# Recognition of a phage tail assembly protein by a minibinder

The target was a phage tail assembly protein from Burkholderiales, possibly a single domain of it.

Target sequence: MAKLTLKHPLVVGKTTIAHLTFREYTTAEDYLAFDKRGGVAQRIALIASMTGTDEELVKRLRGPDYRRAEKMADGLMAADEDEAGDGAGDESDTSPEDPQAAEAQKK

Starting binder, a helical design of 78 residues: PSEREIERLFRELFRDSKSEVEGFLAFAVRIRQMAEEMSRREARRIIMKAKRVLERQARRMGPEAEEFKRRAFRILGL

Here is the predicted structure of the unmutated complex.
């Protein structure tokens, strides 16, 4: 787990959130954010999913805390890409017939 | 803490909240913070007690509270 300490804690009623805790791994559920939204809304959903924090609370992050949370989320996504491609370059199943496959698909 | 004490915590946080959804969220965050300071077994017990409290409170408040309950569950990892 990775903790992000907020410079501007969130206050929810009488409860204070002083840090966000990111999981060390992602799940396919985290990736649902990409299917339904774009831009900043997508990033907010991603941060909420990775930290178990409600989206409306994530929206209340002050700008600097949001940018740091965004960076942590991006880091997790980058690690996924590295791991997903770890063996692909060496054992890649390259499709040398992409133009033919696309043409066949039209039929 | 007993389920009765957890329900009292819900009522206190809810009373001090500006909206119904804020009350549900404040409670869920507080329970998660408490669970983070407990052993794995104790954390599971308090979270399950909180789940039952949330289910009862949402049922009492009507169908619109079901969304608030689902959001609170997400914070608790349910």
């Amino acid at each position: 787990m990775a903790k992000l300490t907020l410079k501007h804690p969130l206050v929810v009623g009488k409860t204070t959130i002083a840090h966000l805790t990111f999981r060390e791994y992602t799940t396919a559920e985290d990736y649902l954010a990409f299917d339904k939204r774009g831009g900043v809304a997508q990033r907010i959903a991603l941060i909420a999913s990775m930290t178990g924090t409600d989206e409306e609370l994530v929206k209340r992050l002050r700008g600097p805390d949001y940018r740091r949370a965004e960076k942590m989320a991006d880091g997790l996504m980058a690690a996924d890409e590295d791991e997903a491609g770890d063996g692909a370059g060496d054992e890649s199943d390259t499709s040398p017939e992409d133009p033919q496959a696309a043409e066949a698909q039209k039929k | 803490p007993s389920e009765r004490e957890i329900e009292r915590l819900f009522r206190e946080l809810f009373r001090d909240s500006k909206s119904e959804v804020e009350g549900f969220l404040a409670f869920a965050v507080r329970i998660r913070q408490m669970a983070e300071e407990m052993s794995r077994r104790e954390a599971r017990r308090i979270i399950m007690k909180a789940k039952r409290v949330l289910e009862r409170q949402a049922r009492r408040m009507g169908p619109e509270a079901e969304e608030f309950k689902r959001r609170a569950f997400r914070i608790l990892g349910l």

The target's site joined two strands and their connecting turn, V12 to I17, with a stretch of helix and loop around D54. The binder's helix 2 spanned both, while helices 1 and 4 supplied flanking salt bridges. All structures and outcomes were computed predictions, unconfirmed by experiment.

Each variant was made from the incumbent, the best design so far. Mutations always name binder residues.

## 1. E22R+L25R+A26L+R32K

On helix 2, E22 touched target V12 and G13, L25 met target D54 and L57, A26 lay against target V12, and R32 hydrogen-bonded to the target backbone at T51 and G52. The mutations badly hurt predicted binding. No reliable complex emerged, possibly because charge at 25 and bulk at 26 disturbed close packing.

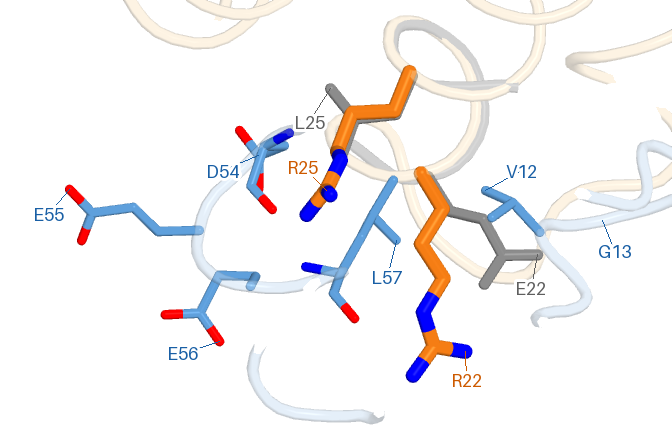
L25R and E22R overlaid on the earlier pose, with old side chains gray, new ones orange, and target residues including V12, D54 and L57 blue. Here and below, any dashes link polar atoms that lie close in one sampled model; the text goes by what most predictions agree on, which may be fewer bonds.

## 2. A26G+V29P+R30E+E36K

Further along helix 2 from A26, V29 rested on target T15 and I17, R30 hydrogen-bonded to target K14 and T15, and E36 grazed target H19. In prediction, this variant fell far short of the incumbent. Its placement was uncertain; glycine and proline may have destabilized the helix.

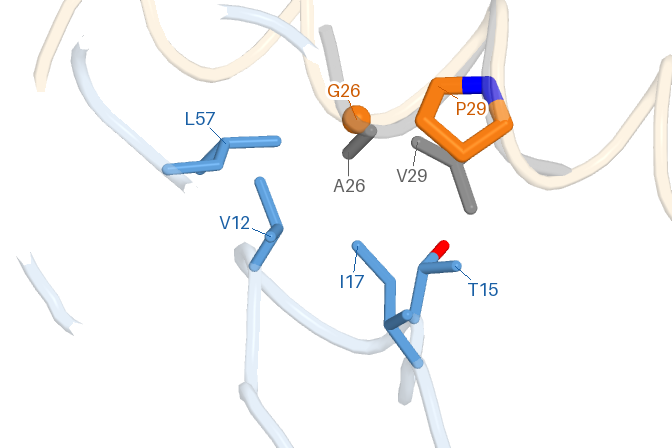
V29P and A26G overlaid on the earlier pose, near target V12, T15 and I17.

## 3. D16Y+L25F+R30M+R74Y

D16, on helix 1, formed a salt bridge with target K14, whose backbone also engaged binder R30. Binder L25 lay against target L57, and R74, on helix 4, brushed target S49 and G52. The variant was predicted to finish far behind, with no dependable docking. Losing both polar links to K14 was one plausible cause.

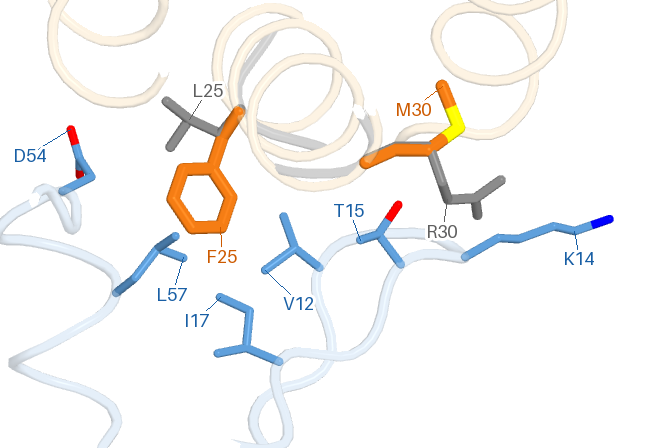
L25F and R30M overlaid on the earlier pose, near target K14, T15, D54 and L57.

## 4. D16Y+R71H

Binder D16 and R71 made the flanking salt bridges, to target K14 and D54 respectively. Predicted affinity dropped sharply after their replacement. The binder could not be placed reliably, perhaps because neither tyrosine nor a mostly neutral histidine could sustain those charge pairs.

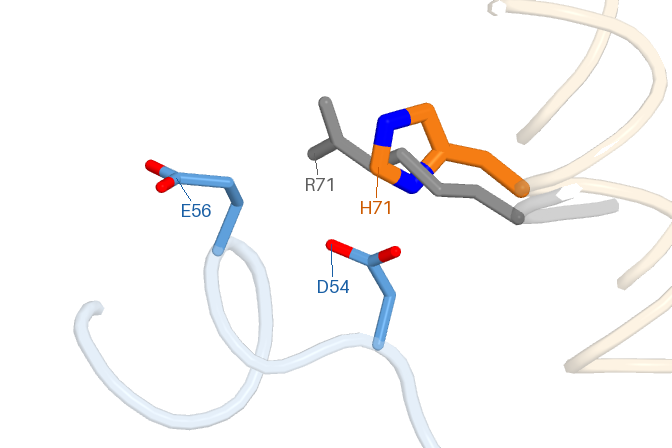
R71H beside target D54 and E56.

## 5. E22I+R32L

Binder E22 and R32 both hydrogen-bonded to the target backbone, the first at G13 and the second at T51 and G52. These mutations severely harmed modelled binding and left the geometry unresolved. Aliphatic side chains cannot make such bonds, which may explain the loss.

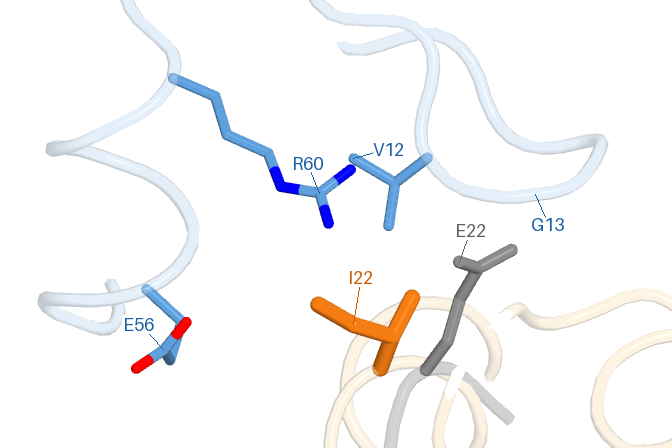
E22I beside target V12, G13, E56 and R60.

## 6. D16A+E22D

Binder D16 paired with target K14, while binder E22 lay against target V12 and bonded to G13. The variant far outperformed the incumbent in prediction and replaced it.

The shorter D22 kept its V12 contact and exchanged the hydrogen bond for a salt bridge with target R60. A16 still touched K14, which now paired with binder E12, and binder I75 settled against target T53. Better charge pairing probably helped, although neither mutation was tested alone.

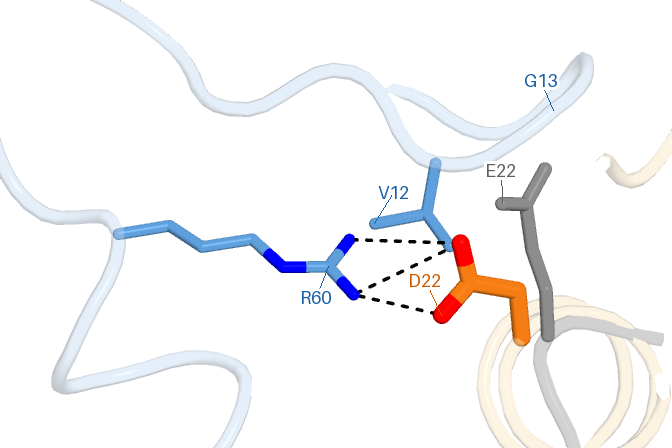
E22D beside target V12, G13 and R60.

## 7. A16W+D22V

Binder A16 touched target K14, and binder D22 paired with target R60. The variant came out far behind in prediction, without a trustworthy pose. Valine could not keep the salt bridge, and tryptophan may have crowded the target's turn.

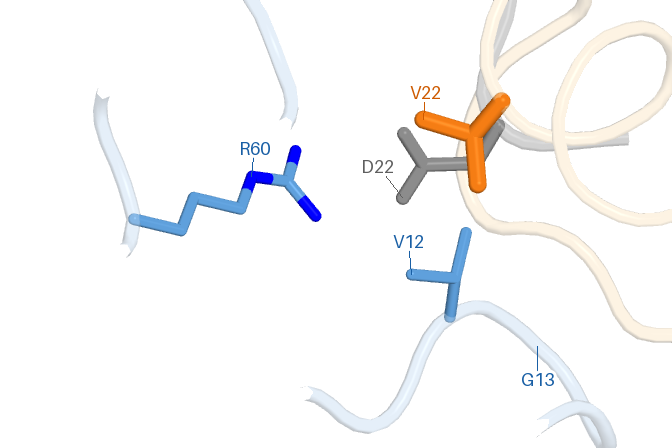
D22V beside target V12, G13 and R60.

## 8. R71S+I75T

On helix 4, R71 paired with target D54 and I75 rested on target T53. The mutations brought a large loss in predicted affinity. S71 hydrogen-bonded to D54 and binder R74 took over the salt bridge, while T75 only skimmed the target. These substitute contacts apparently did not make up for the originals.

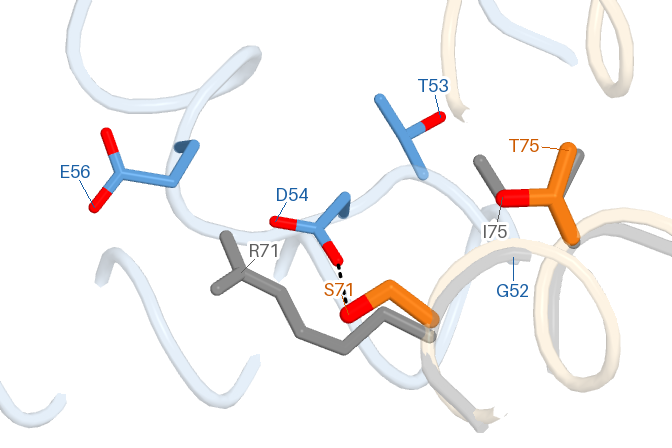
I75T and R71S beside target G52, T53 and D54.

## 9. I6V+S17V

I6, on helix 1, had no persistent target contact, and S17, in the following loop, grazed target G13. The pair helped predicted binding and was carried forward.

V17 packed against target V12, binder A16 and E12 gained packing on target G13 and K14 respectively, and binder I75 lost its hold on target T53. V6 remained out of contact, making the new hydrophobic pairing a likely but unproven explanation.

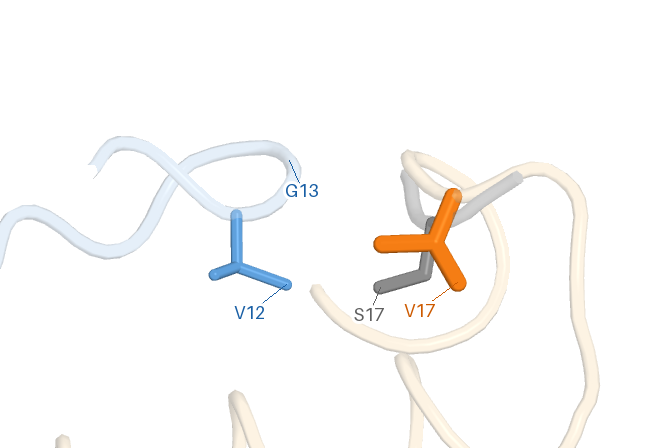
S17V beside target V12 and G13.

## 10. A16Q+L25W+V29L+R30N

Binder A16 and R30 engaged the target's turn at K14, while binder L25 and V29 covered target L57 and I17. The variant greatly underperformed the incumbent in prediction. No convincing complex formed; larger side chains may have kept helix 2 from seating.

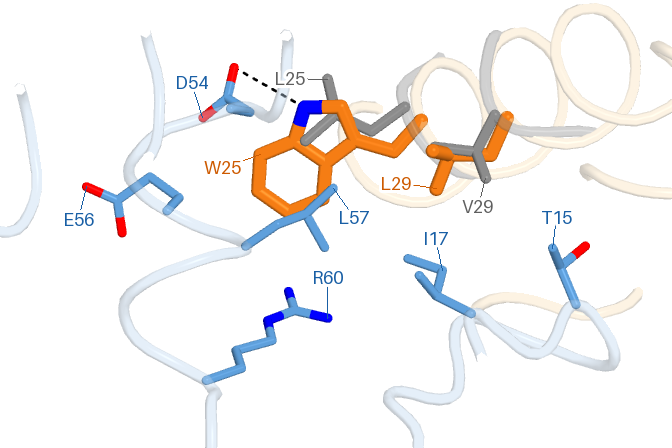
L25W and V29L beside target T15, I17, D54 and L57.

## 11. E12D+A26S

Binder E12 paired with target K14. Binder A26 touched target V12 and hydrogen-bonded through its backbone to target T15. The variant was predicted to come out about level, so the incumbent stayed. All these contacts survived, suggesting that a shorter acid at 12 and another small residue at 26 were tolerated.

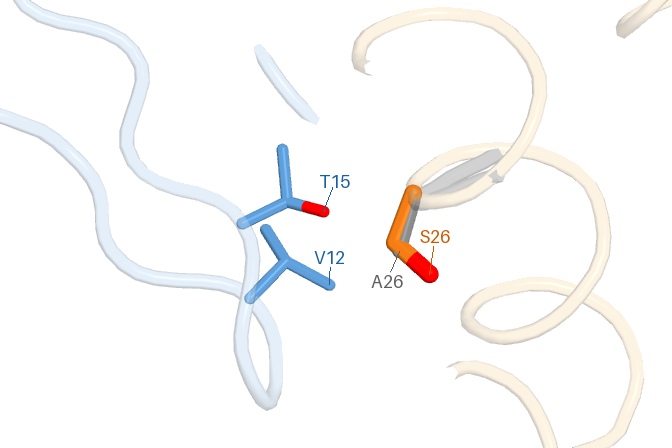
A26S beside target V12 and T15.

## 12. D22Y+R30D+R32Y+I75K

Binder D22 paired with target R60, binder R30 and R32 bonded to the target backbone, and binder I75 brushed target G52 and D54. Predicted affinity fell steeply after these mutations. The pose was indeterminate, plausibly because several polar anchors were removed together.

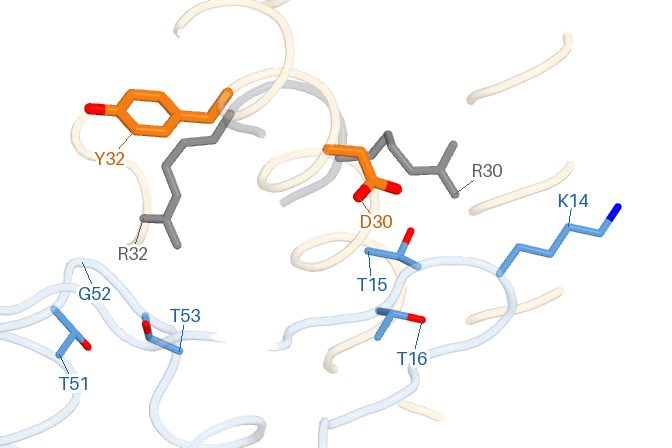
R30D and R32Y overlaid on the earlier pose, near target K14, T15, T51 and G52.

## 13. V17L+R71Y

Binder V17 sat against target V12, and binder R71 paired with target D54. Changing both greatly hurt modelled binding, and no clear binding mode remained. Loss of the charge at 71 was a likely contributor, as in variants 4 and 8, though leucine may also have fitted poorly.

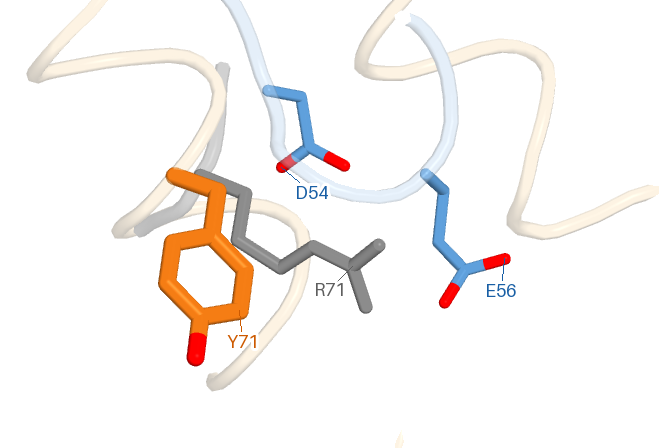
R71Y overlaid on the earlier pose, near target D54 and E56.

## 14. V21L+R45E+K49A+K69M

V21 on helix 2, R45 and K49 on helix 3, and K69 on helix 4 all lacked lasting target contacts. The variant outperformed the incumbent in prediction and succeeded it.

Binder L21 and L25 now packed against target E56, and binder I75 regained target T53, although binder E12 and L13 lost packing on target K14. The added contacts may have helped, but so might the reduced positive charge away from the interface.

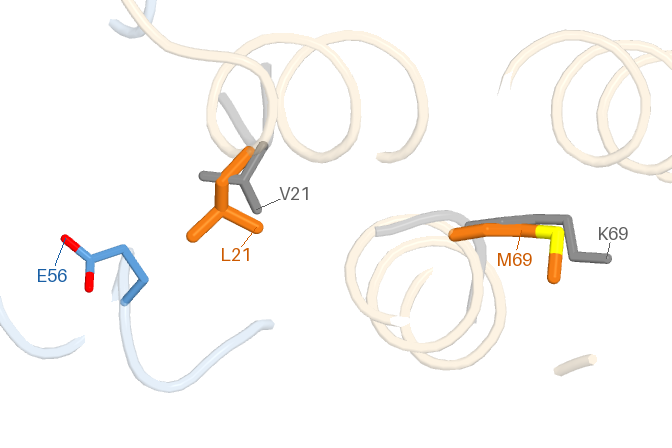
V21L and K69M, shown with target E56.

## 15. L13N+D22V+A26L+R71A

L13, on helix 1, grazed target K14 and T15. Binder A26 met target V12, and binder D22 and R71 paired with target R60 and D54. The variant was predicted to trail far behind, with no credible placement. Removing both salt bridges while enlarging residue 26 probably undermined the fit.

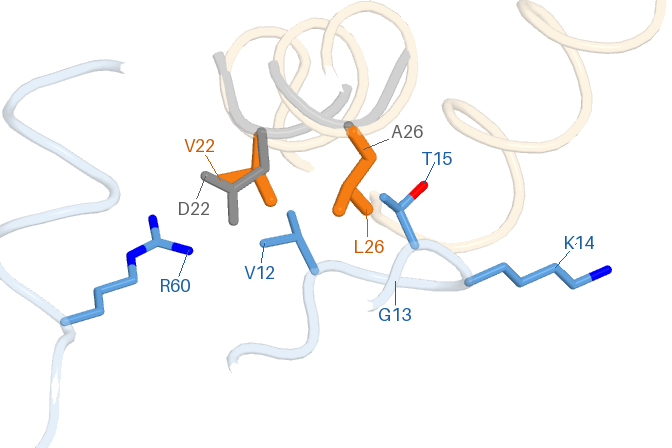
A26L and D22V overlaid on the earlier pose, near target V12, T15 and R60.

## 16. L25Y+V29Y

Binder L25 contacted target D54, E56 and L57, and binder V29 contacted target T15 and I17. Predicted affinity declined after the change, and the incumbent stood.

Y25 kept its neighbors and added a hydrogen bond to D54, while Y29 reached target I17, T53 and L57. However, binder L21 and I75 lost their packing, suggesting that the rings gained contacts by displacing other parts of the interface.

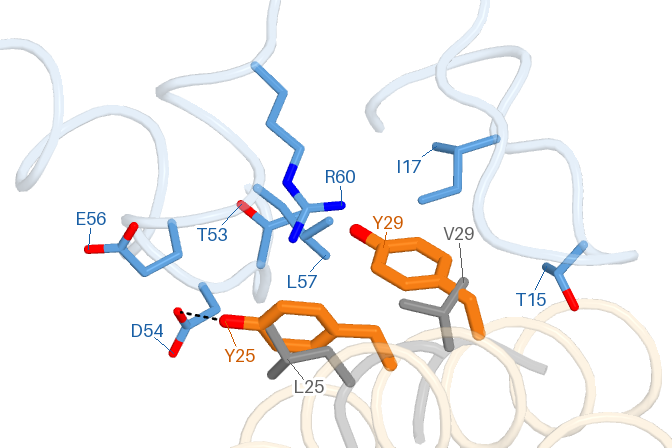
L25Y and V29Y beside target I17, T53, D54, E56 and L57.

## The final design and the target's preferences

Variant 14 was the best overall, predicted to bind far better than the start and with a confidently modelled interface. It carried I6V+D16A+S17V+V21L+E22D+R45E+K49A+K69M.

Final sequence: PSEREVERLFRELFRAVKSELDGFLAFAVRIRQMAEEMSRREAREIIMAAKRVLERQARRMGPEAEEFMRRAFRILGL

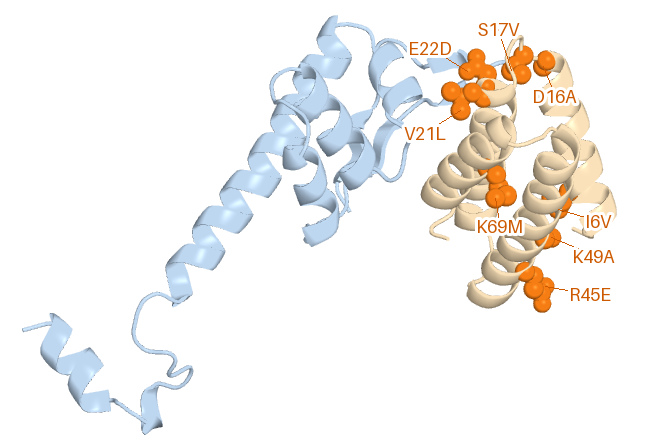
The final complex, with the target pale blue, the binder pale orange, and side chains differing from the start as orange spheres.

The predictions favored compact nonpolar contacts ringed by polar anchors. On the binder, that meant alanine at 16 against the target's turn, valine at 17 and alanine or serine at 26 against target V12, and aliphatic residues at 21, 25, 29 and 75 against target E56, L57, I17 and T53 respectively. The favored anchors were aspartate at 22 for target R60, an acid at 12 for target K14, and arginine at 71 for target D54, with binder R30, R32 and Q33 hydrogen-bonding to the target backbone.

Because mutations always came in groups, each preference remained an inference. The predictions disfavored variants that stripped those anchors, put bulky residues at 16 or 26, placed aromatic rings at 25 or 29, or introduced glycine and proline into helix 2.